# Side-chain chemistry at a nanobody interface with a DUF559 protein

A binder to a surface of mixed chemistry has to cover nonpolar side chains without stranding the polar groups between them, which give up water when buried and need new partners. The target here, a bacterial DUF559 domain-containing protein, poses this problem at a site built from helices, strands and loops, where leucines and aromatic rings lie among charged residues. All structures are predicted, and each change in binding reflects a model's assessment of the interface, not a measurement.

Target sequence: MIEGELAYPDLSWPELRVGLEYNGEIHLLDRRTYGTEMNRIRTFQDHGWDLNILVLDDLEDPALRWKWIQWLAEKLNRRSQRAG

Starting nanobody: QVQLVESGGGLVQAGGSLRLSCTASGYTISNSINAWYRQAPGKERELVAAIFNTGGTHYADSVKGRFTISRDNTKNTVSLQMDSLKPEDTAVYYCNAVVWGDSGDPLEDFWGQGTQVTVSS

A model of the two together, with the target as the first chain:
Amino acid sequence: MIEGELAYPDLSWPELRVGLEYNGEIHLLDRRTYGTEMNRIRTFQDHGWDLNILVLDDLEDPALRWKWIQWLAEKLNRRSQRAG
Amino acid sequence: QVQLVESGGGLVQAGGSLRLSCTASGYTISNSINAWYRQAPGKERELVAAIFNTGGTHYADSVKGRFTISRDNTKNTVSLQMDSLKPEDTAVYYCNAVVWGDSGDPLEDFWGQGTQVTVSS
């Protein structure tokens, strides 16, 4: 579990450590802001999170939409079954 | 028997406003990603706005400052307030929900039938 200054991902299941983060313009961030966001993502991963970062094409391209939807379904099922 | 039903489309003069609504039936939208897409004749479908269960939002550059997406979990409704409409906003608007169940139901991807918005100059 991550607490303190770090905000949970946009969509998150903290008990399962699964999350989705939307950042459609991450490639347009200046160098410092990009580095801060990458460090935040890395921190969640270091604490055992399965985290996926979505960009605009992930919401618009049907093939890319399908991939993260299936990714999420697999993660929620796997983590939930292990907890049970 | 899950359905998304759009309403609120129609013909409006440039500079006018419309409010689209998308009501979910057959499930609760509390754990969902909700979005509006649009498709103009001869063009690819494009994302207009999205809202996540945390309240975070995203807007296409072409509609920022003019459109507002919102969600009312009590009414199982997602809305798109469209202000300062332009002829370029003319399209069929589709609501979308990517939903996961409260009791471990599978992740599902639902689409509405679409509602026409026509903005005359």

Residues are numbered sequentially along each chain, without an antibody numbering scheme. Every mutation is in the nanobody, and each mutant is compared with the parent sequence, meaning the best design up to that point. The starting nanobody cannot be placed on the target with confidence.

## The CDR loops and the target's nonpolar side chains

The first mutant combines N53P in CDR2 with W100T in CDR3, and computed binding goes up. A defined complex appears, with P53 against target L11 and T100 against target W13. Proline offers a rigid nonpolar ring, and threonine may fit beside the target's indole more easily than another tryptophan, but the two effects cannot be separated. Both mutations enter the parent sequence.

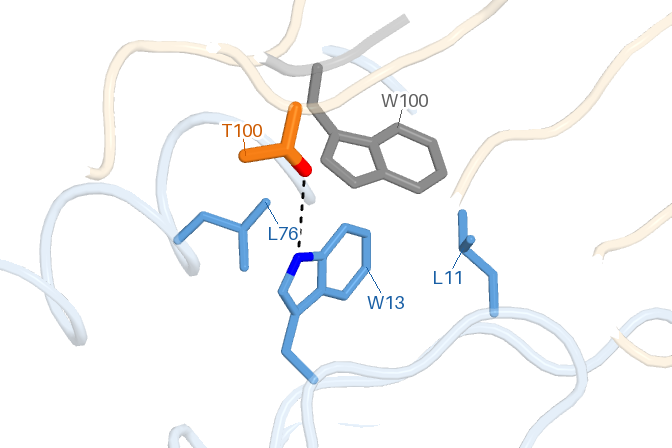
W100T near target L11, W13 and L76, with the old side chain in gray, the new one in orange and target residues in blue. These views use one predicted model apiece and draw its polar contacts as dashes; the discussion ignores those that don't recur across predictions.

With L107Y in CDR3, computed binding goes down. L107 rests on the target's helical residues I69, L72 and A73, whereas the mutant has no reliable placement. This aliphatic patch probably accommodates leucine better than a longer, flat ring with a hydroxyl to satisfy, and leucine stays.

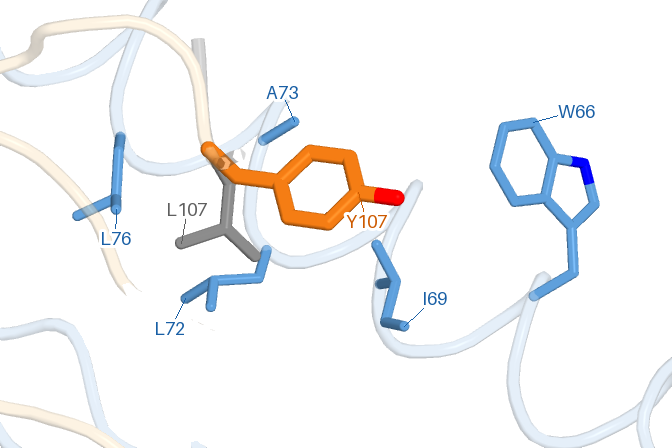
L107Y with target W66, I69, L72, A73 and L76.

I33L in CDR1 sends computed binding up and is carried forward. I33 touches target L11 and W68; L33 keeps only W68, while nanobody L107 now also reaches target L76. The two residues are isomers, so the gain plausibly comes from shape, with the relocated branch letting the nanobody settle differently against the helix.

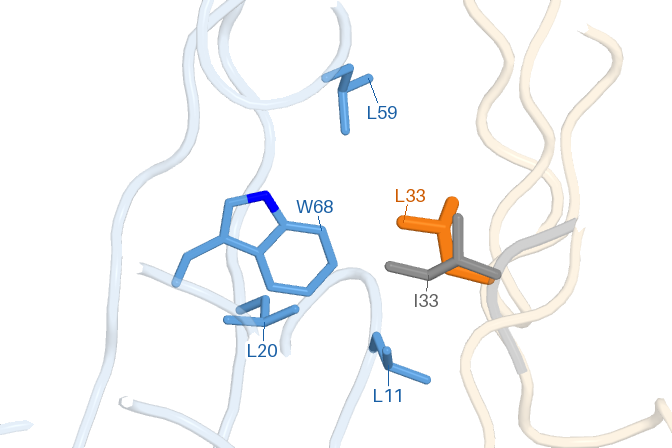
I33L with target L11, L20, L59 and W68.

When S32V and L33P are made together, computed binding goes down sharply. In the parent sequence, S32 grazes target L11 and L33 lies against target W68, but the mutant cannot be positioned with confidence. Proline shortens the nonpolar reach and constrains the backbone, while valine adds a branch next door. Either could disturb CDR1, and neither is kept.

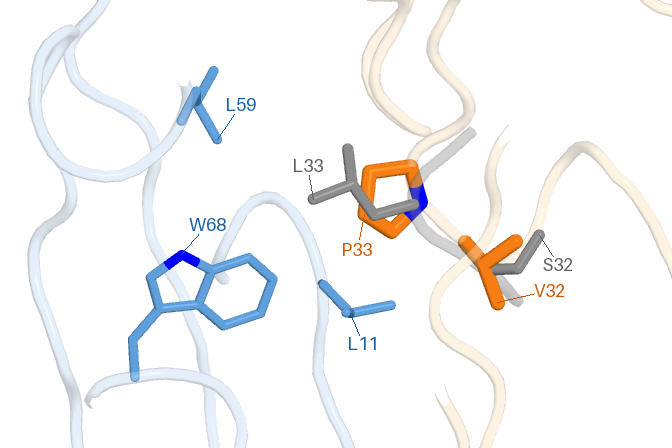
L33P and S32V with target L11, L59 and W68.

Computed binding also goes far down for P53V with V98W. No dependable complex remains to show the contacts of P53 with target L11 or of CDR3 residue V98 with target W68. Tryptophan may be too large for the space valine fills, or CDR2 may need proline's rigidity. The parent sequence is unchanged.

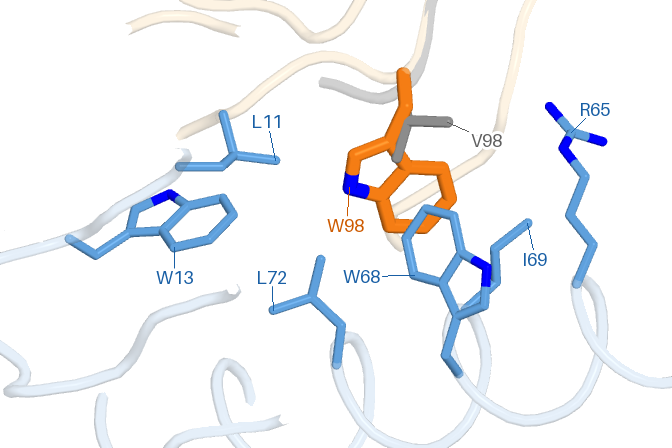
V98W with target L11, W13, R65, W68, I69 and L72.

## CDR2 and the surroundings of target Y22

Pairing H58F in CDR2 with L107Y takes computed binding down steeply, and both are discarded. H58 hydrogen-bonds to target Y22 and contacts both Y22 and L56, while L107 by now spans target W13, I69, L72, A73 and L76. The mutant has no trustworthy pose. Phenylalanine cannot supply histidine's hydrogen bond, but L107Y was unfavorable alone in an earlier parent sequence, so the share due to H58F is uncertain.

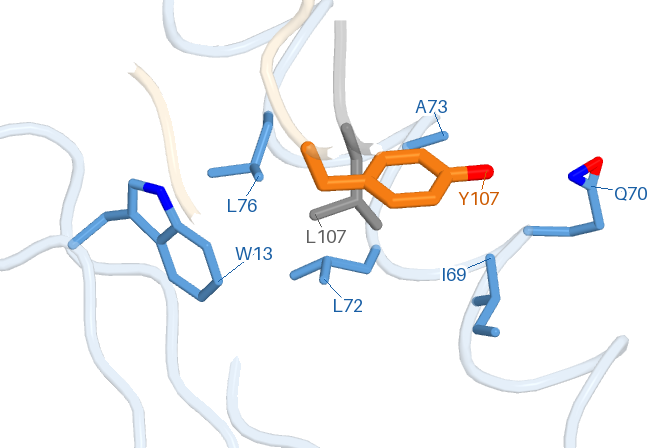
L107Y with target W13, I69, Q70, L72, A73 and L76.

For F52L in CDR2, computed binding goes down. Leucine touches the same target residues as phenylalanine, D10 and Y22, although nanobody L107 loses its contact with target L76. A broad aromatic face may support the tyrosine better and help set the angle of the whole nanobody. F52 is retained.

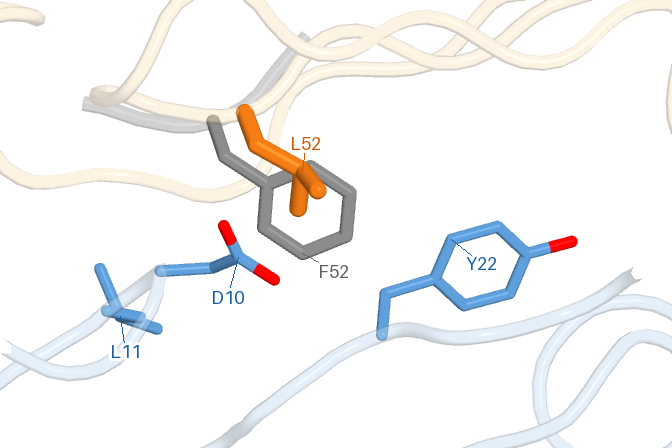
F52L with target D10, L11 and Y22.

The mutant carrying N34T in CDR1 and H58Y sees computed binding go down by a wide margin. N34 has no persistent target contact, H58 bonds to target Y22, and after mutation the complex is no longer well defined. Tyrosine can hydrogen-bond but may be too long here; alternatively, N34 may support the nanobody's own structure. Both mutations are dropped.

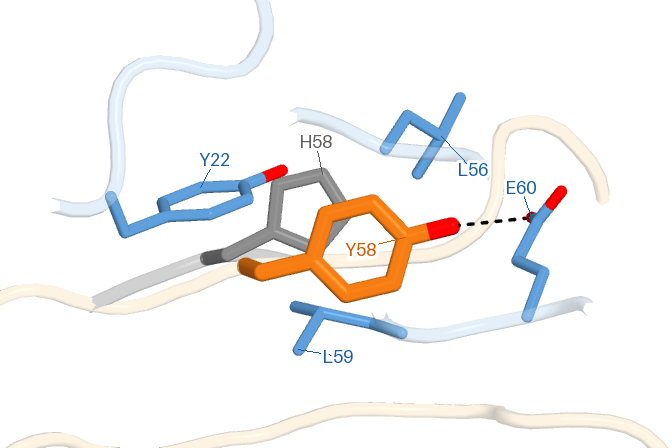
H58Y with target Y22, L56, L59 and E60.

P53S together with N96P in CDR3 brings computed binding down. S53 leaves target L11 for contact with target D10, forming a backbone hydrogen bond there and a hydrogen bond to target E21, and nanobody V98 picks up target I69. However, P96 only brushes target R65, to which N96 was hydrogen-bonded. Framework residue Y37 also loses its bond to R65, and H58 separates from target Y22. The new contacts apparently fail to repay those lost, and the parent sequence stands.

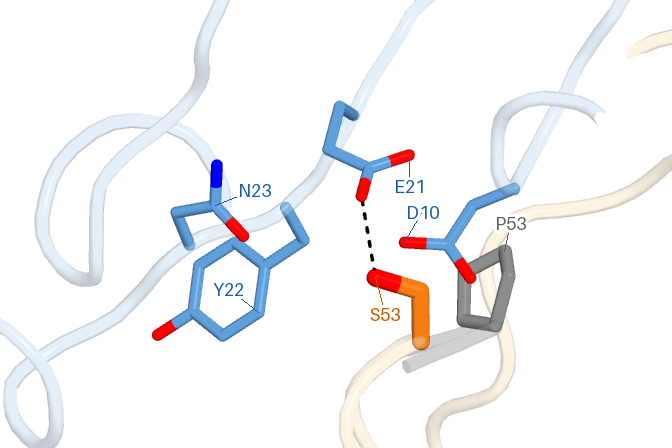
P53S with target D10, E21, Y22 and N23, the old binder being laid onto the new pose.

With H58T alone, computed binding goes up. Threonine preserves the hydrogen bond and packing with target Y22 while giving up histidine's contact with target L56. A compact polar side chain may reach the tyrosine with less crowding, a reading consistent with the larger rings tried here, though neither was tested alone. T58 joins the parent sequence.

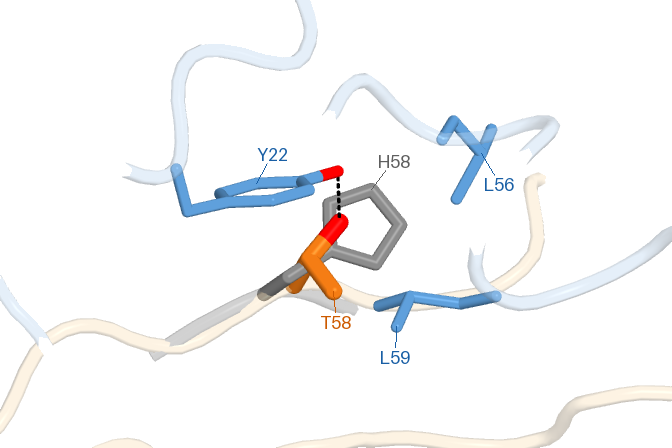
H58T with target Y22, L56 and L59.

## CDR1 and CDR3 along the target's strand and helix

Combining N31D in CDR1 with D109E in CDR3 drives computed binding far down. N31 hydrogen-bonds to the backbone of target S12, whereas D31 merely skims target L11. E109 keeps the salt bridge that D109 makes with target R65. The visible loss is thus at position 31, where aspartate lacks the amide's hydrogen-bond donor, although a cost from the longer glutamate is not excluded. Neither is adopted.

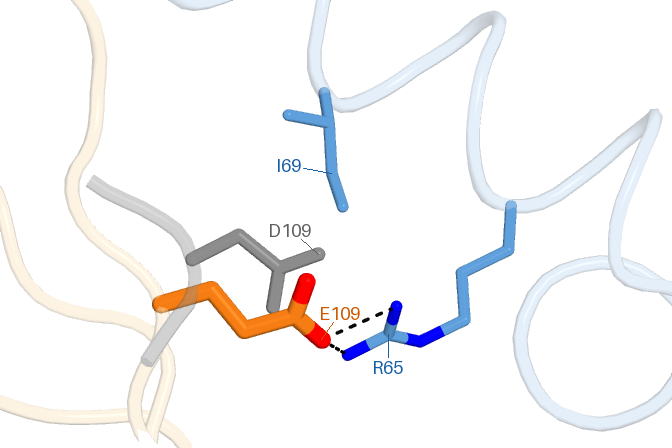
D109E with target R65 and I69.

Computed binding goes down with L107R. Leucine covers target I69, L72, A73 and L76, but arginine finds no lasting contact. Its charged tip would be costly to bury on this patch. Together with the tyrosine result, this suggests a preference for a wholly nonpolar side chain of moderate size, and L107 remains.

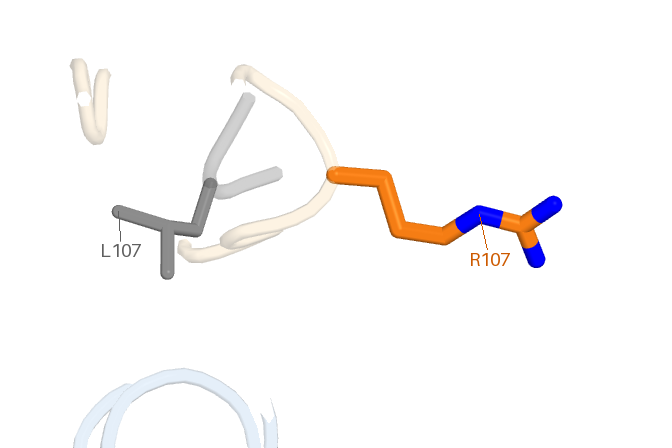
L107R with the old binder laid onto the new pose and no target residue close enough to be drawn.

Under S32Y, computed binding goes down markedly. Serine only just meets target L11, and tyrosine makes no consistent target contact, so the contacts do not explain so large a loss. The ring may disrupt the shape of CDR1. Serine is kept.

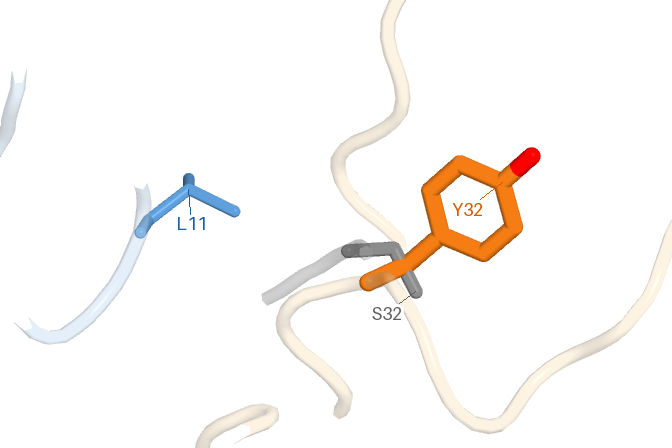
S32Y with target L11.

L33R makes computed binding go down heavily and is set aside. The leucine that lay against target W68 is gone, and the nanobody can no longer be placed reliably. Arginine can stack on tryptophan in other settings, but here its length and charge seem ill suited to a pocket that favors leucine even over isoleucine.

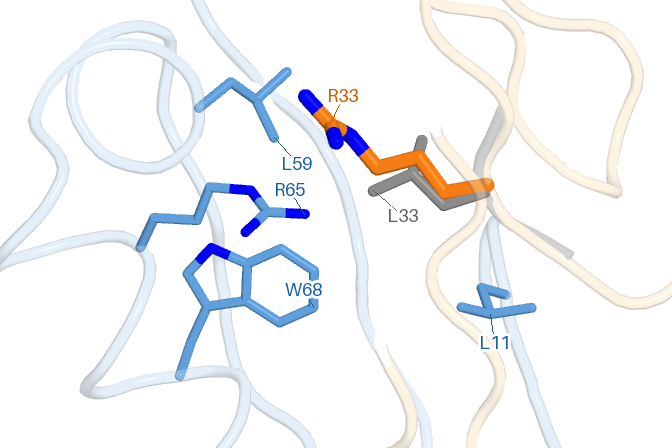
L33R with target L11, L59, R65 and W68, the variant being laid onto the earlier design's pose.

T100S leaves computed binding about level. T100 both touches target W13 and hydrogen-bonds to it in this parent sequence, while S100 keeps only the packing. That bond and threonine's methyl group therefore appear to add little. With no clear gain, T100 stays.

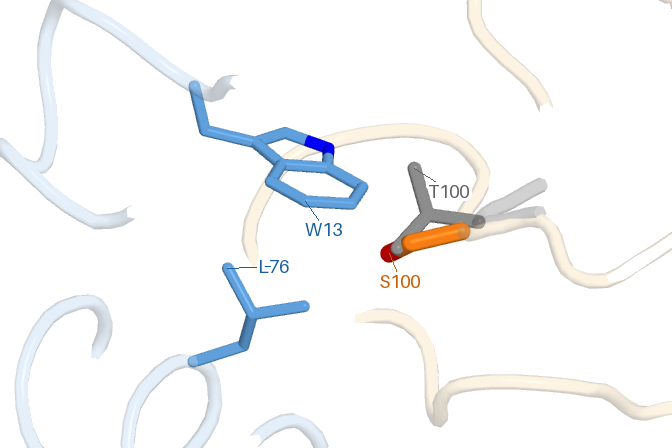
T100S with target W13 and L76.

## CDR2 and the target's strands

When G56N in CDR2 accompanies D105G in CDR3, computed binding goes up. G56 has no regular target contact, whereas N56 lies against target D10 and hydrogen-bonds both to it and to the backbone of target Y22. An amide, able to donate and accept, suits these partners. Position 105 makes no stable contact before or after, so the contacts point to N56, but removing a charge or loosening CDR3 could also contribute. Both mutations pass into the parent sequence.

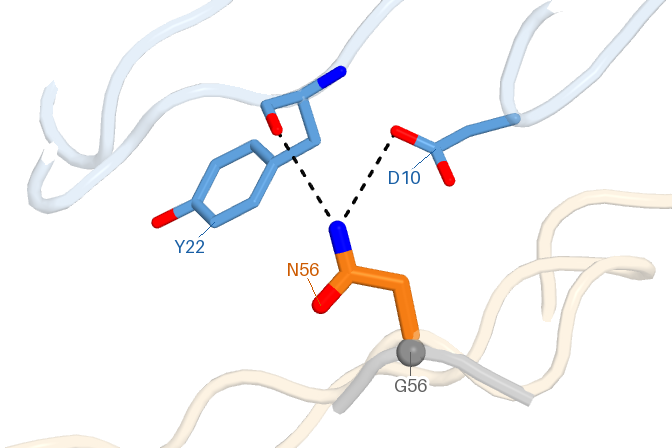
G56N with target D10 and Y22.

On making F52N, computed binding goes down a long way. F52 packs against target D10 and Y22, and the mutant yields no credible placement. Relative to their parent sequences, leucine costs something here and the small polar asparagine costs much more, which suggests that broad nonpolar coverage matters. Phenylalanine is retained.

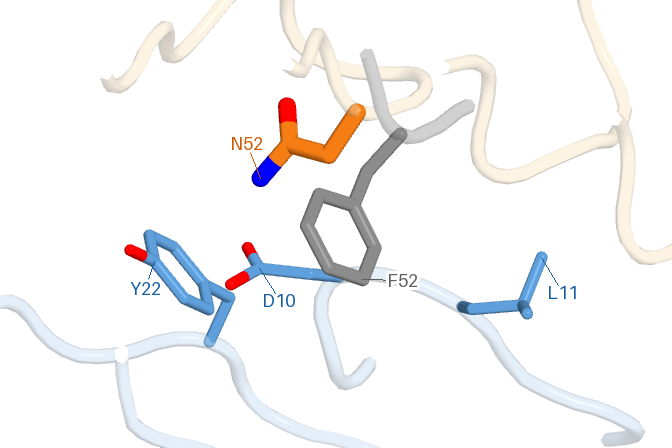
F52N with target D10, L11 and Y22.

## The assembled interface

The best design overall carries I33L, N53P, G56N, H58T, W100T and D105G. Its computed binding is far above that of the starting nanobody, although the predicted interface is only moderately confident.

Final nanobody: QVQLVESGGGLVQAGGSLRLSCTASGYTISNSLNAWYRQAPGKERELVAAIFPTGNTTYADSVKGRFTISRDNTKNTVSLQMDSLKPEDTAVYYCNAVVTGDSGGPLEDFWGQGTQVTVSS

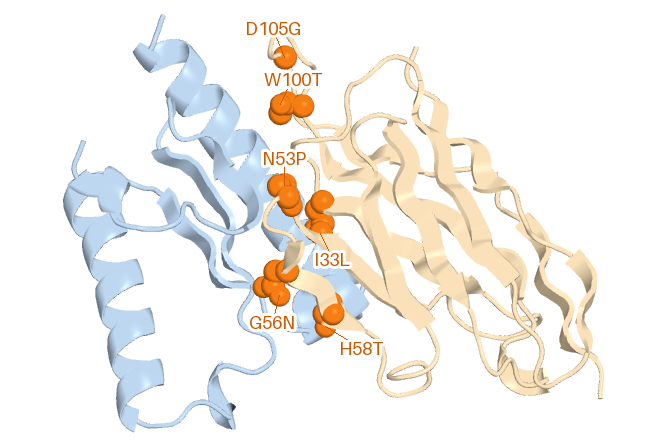
The whole final complex, with the target in pale blue, the binder in pale orange and side chains that differ from the start as orange spheres.

On the target's helical side, the predictions favor moderately sized aliphatic residues. Nanobody L33 and V98 meet target W68, L107 covers target W13, L72, A73 and L76, and framework residue L47 lies against target L59 and E60. Target R65 takes polar partners from the nanobody: a salt bridge with D109 and hydrogen bonds with N96 and Y37, with W111 packed alongside. Y37 also bonds to the backbone of target L59.

On the strand side, the predictions favor an aromatic residue at nanobody position 52, supported by compact polar neighbors. T54 and N56 hydrogen-bond to target D10, N56 and T58 to target Y22, and N31 to the backbone of target S12. P53 covers target L11, and either threonine or serine serves at position 100 beside target W13.

The substitutions most clearly disfavored are arginine at nanobody position 33 or 107, tyrosine at 32 or 107, and leucine or especially asparagine at 52. Larger rings at 58 and 98, proline at 33 and 96, and aspartate at 31 are suspect only from paired mutations. Overall, the predictions favor closely fitted nonpolar side chains on this target's hydrophobic patches, with short hydrogen-bonding groups around them.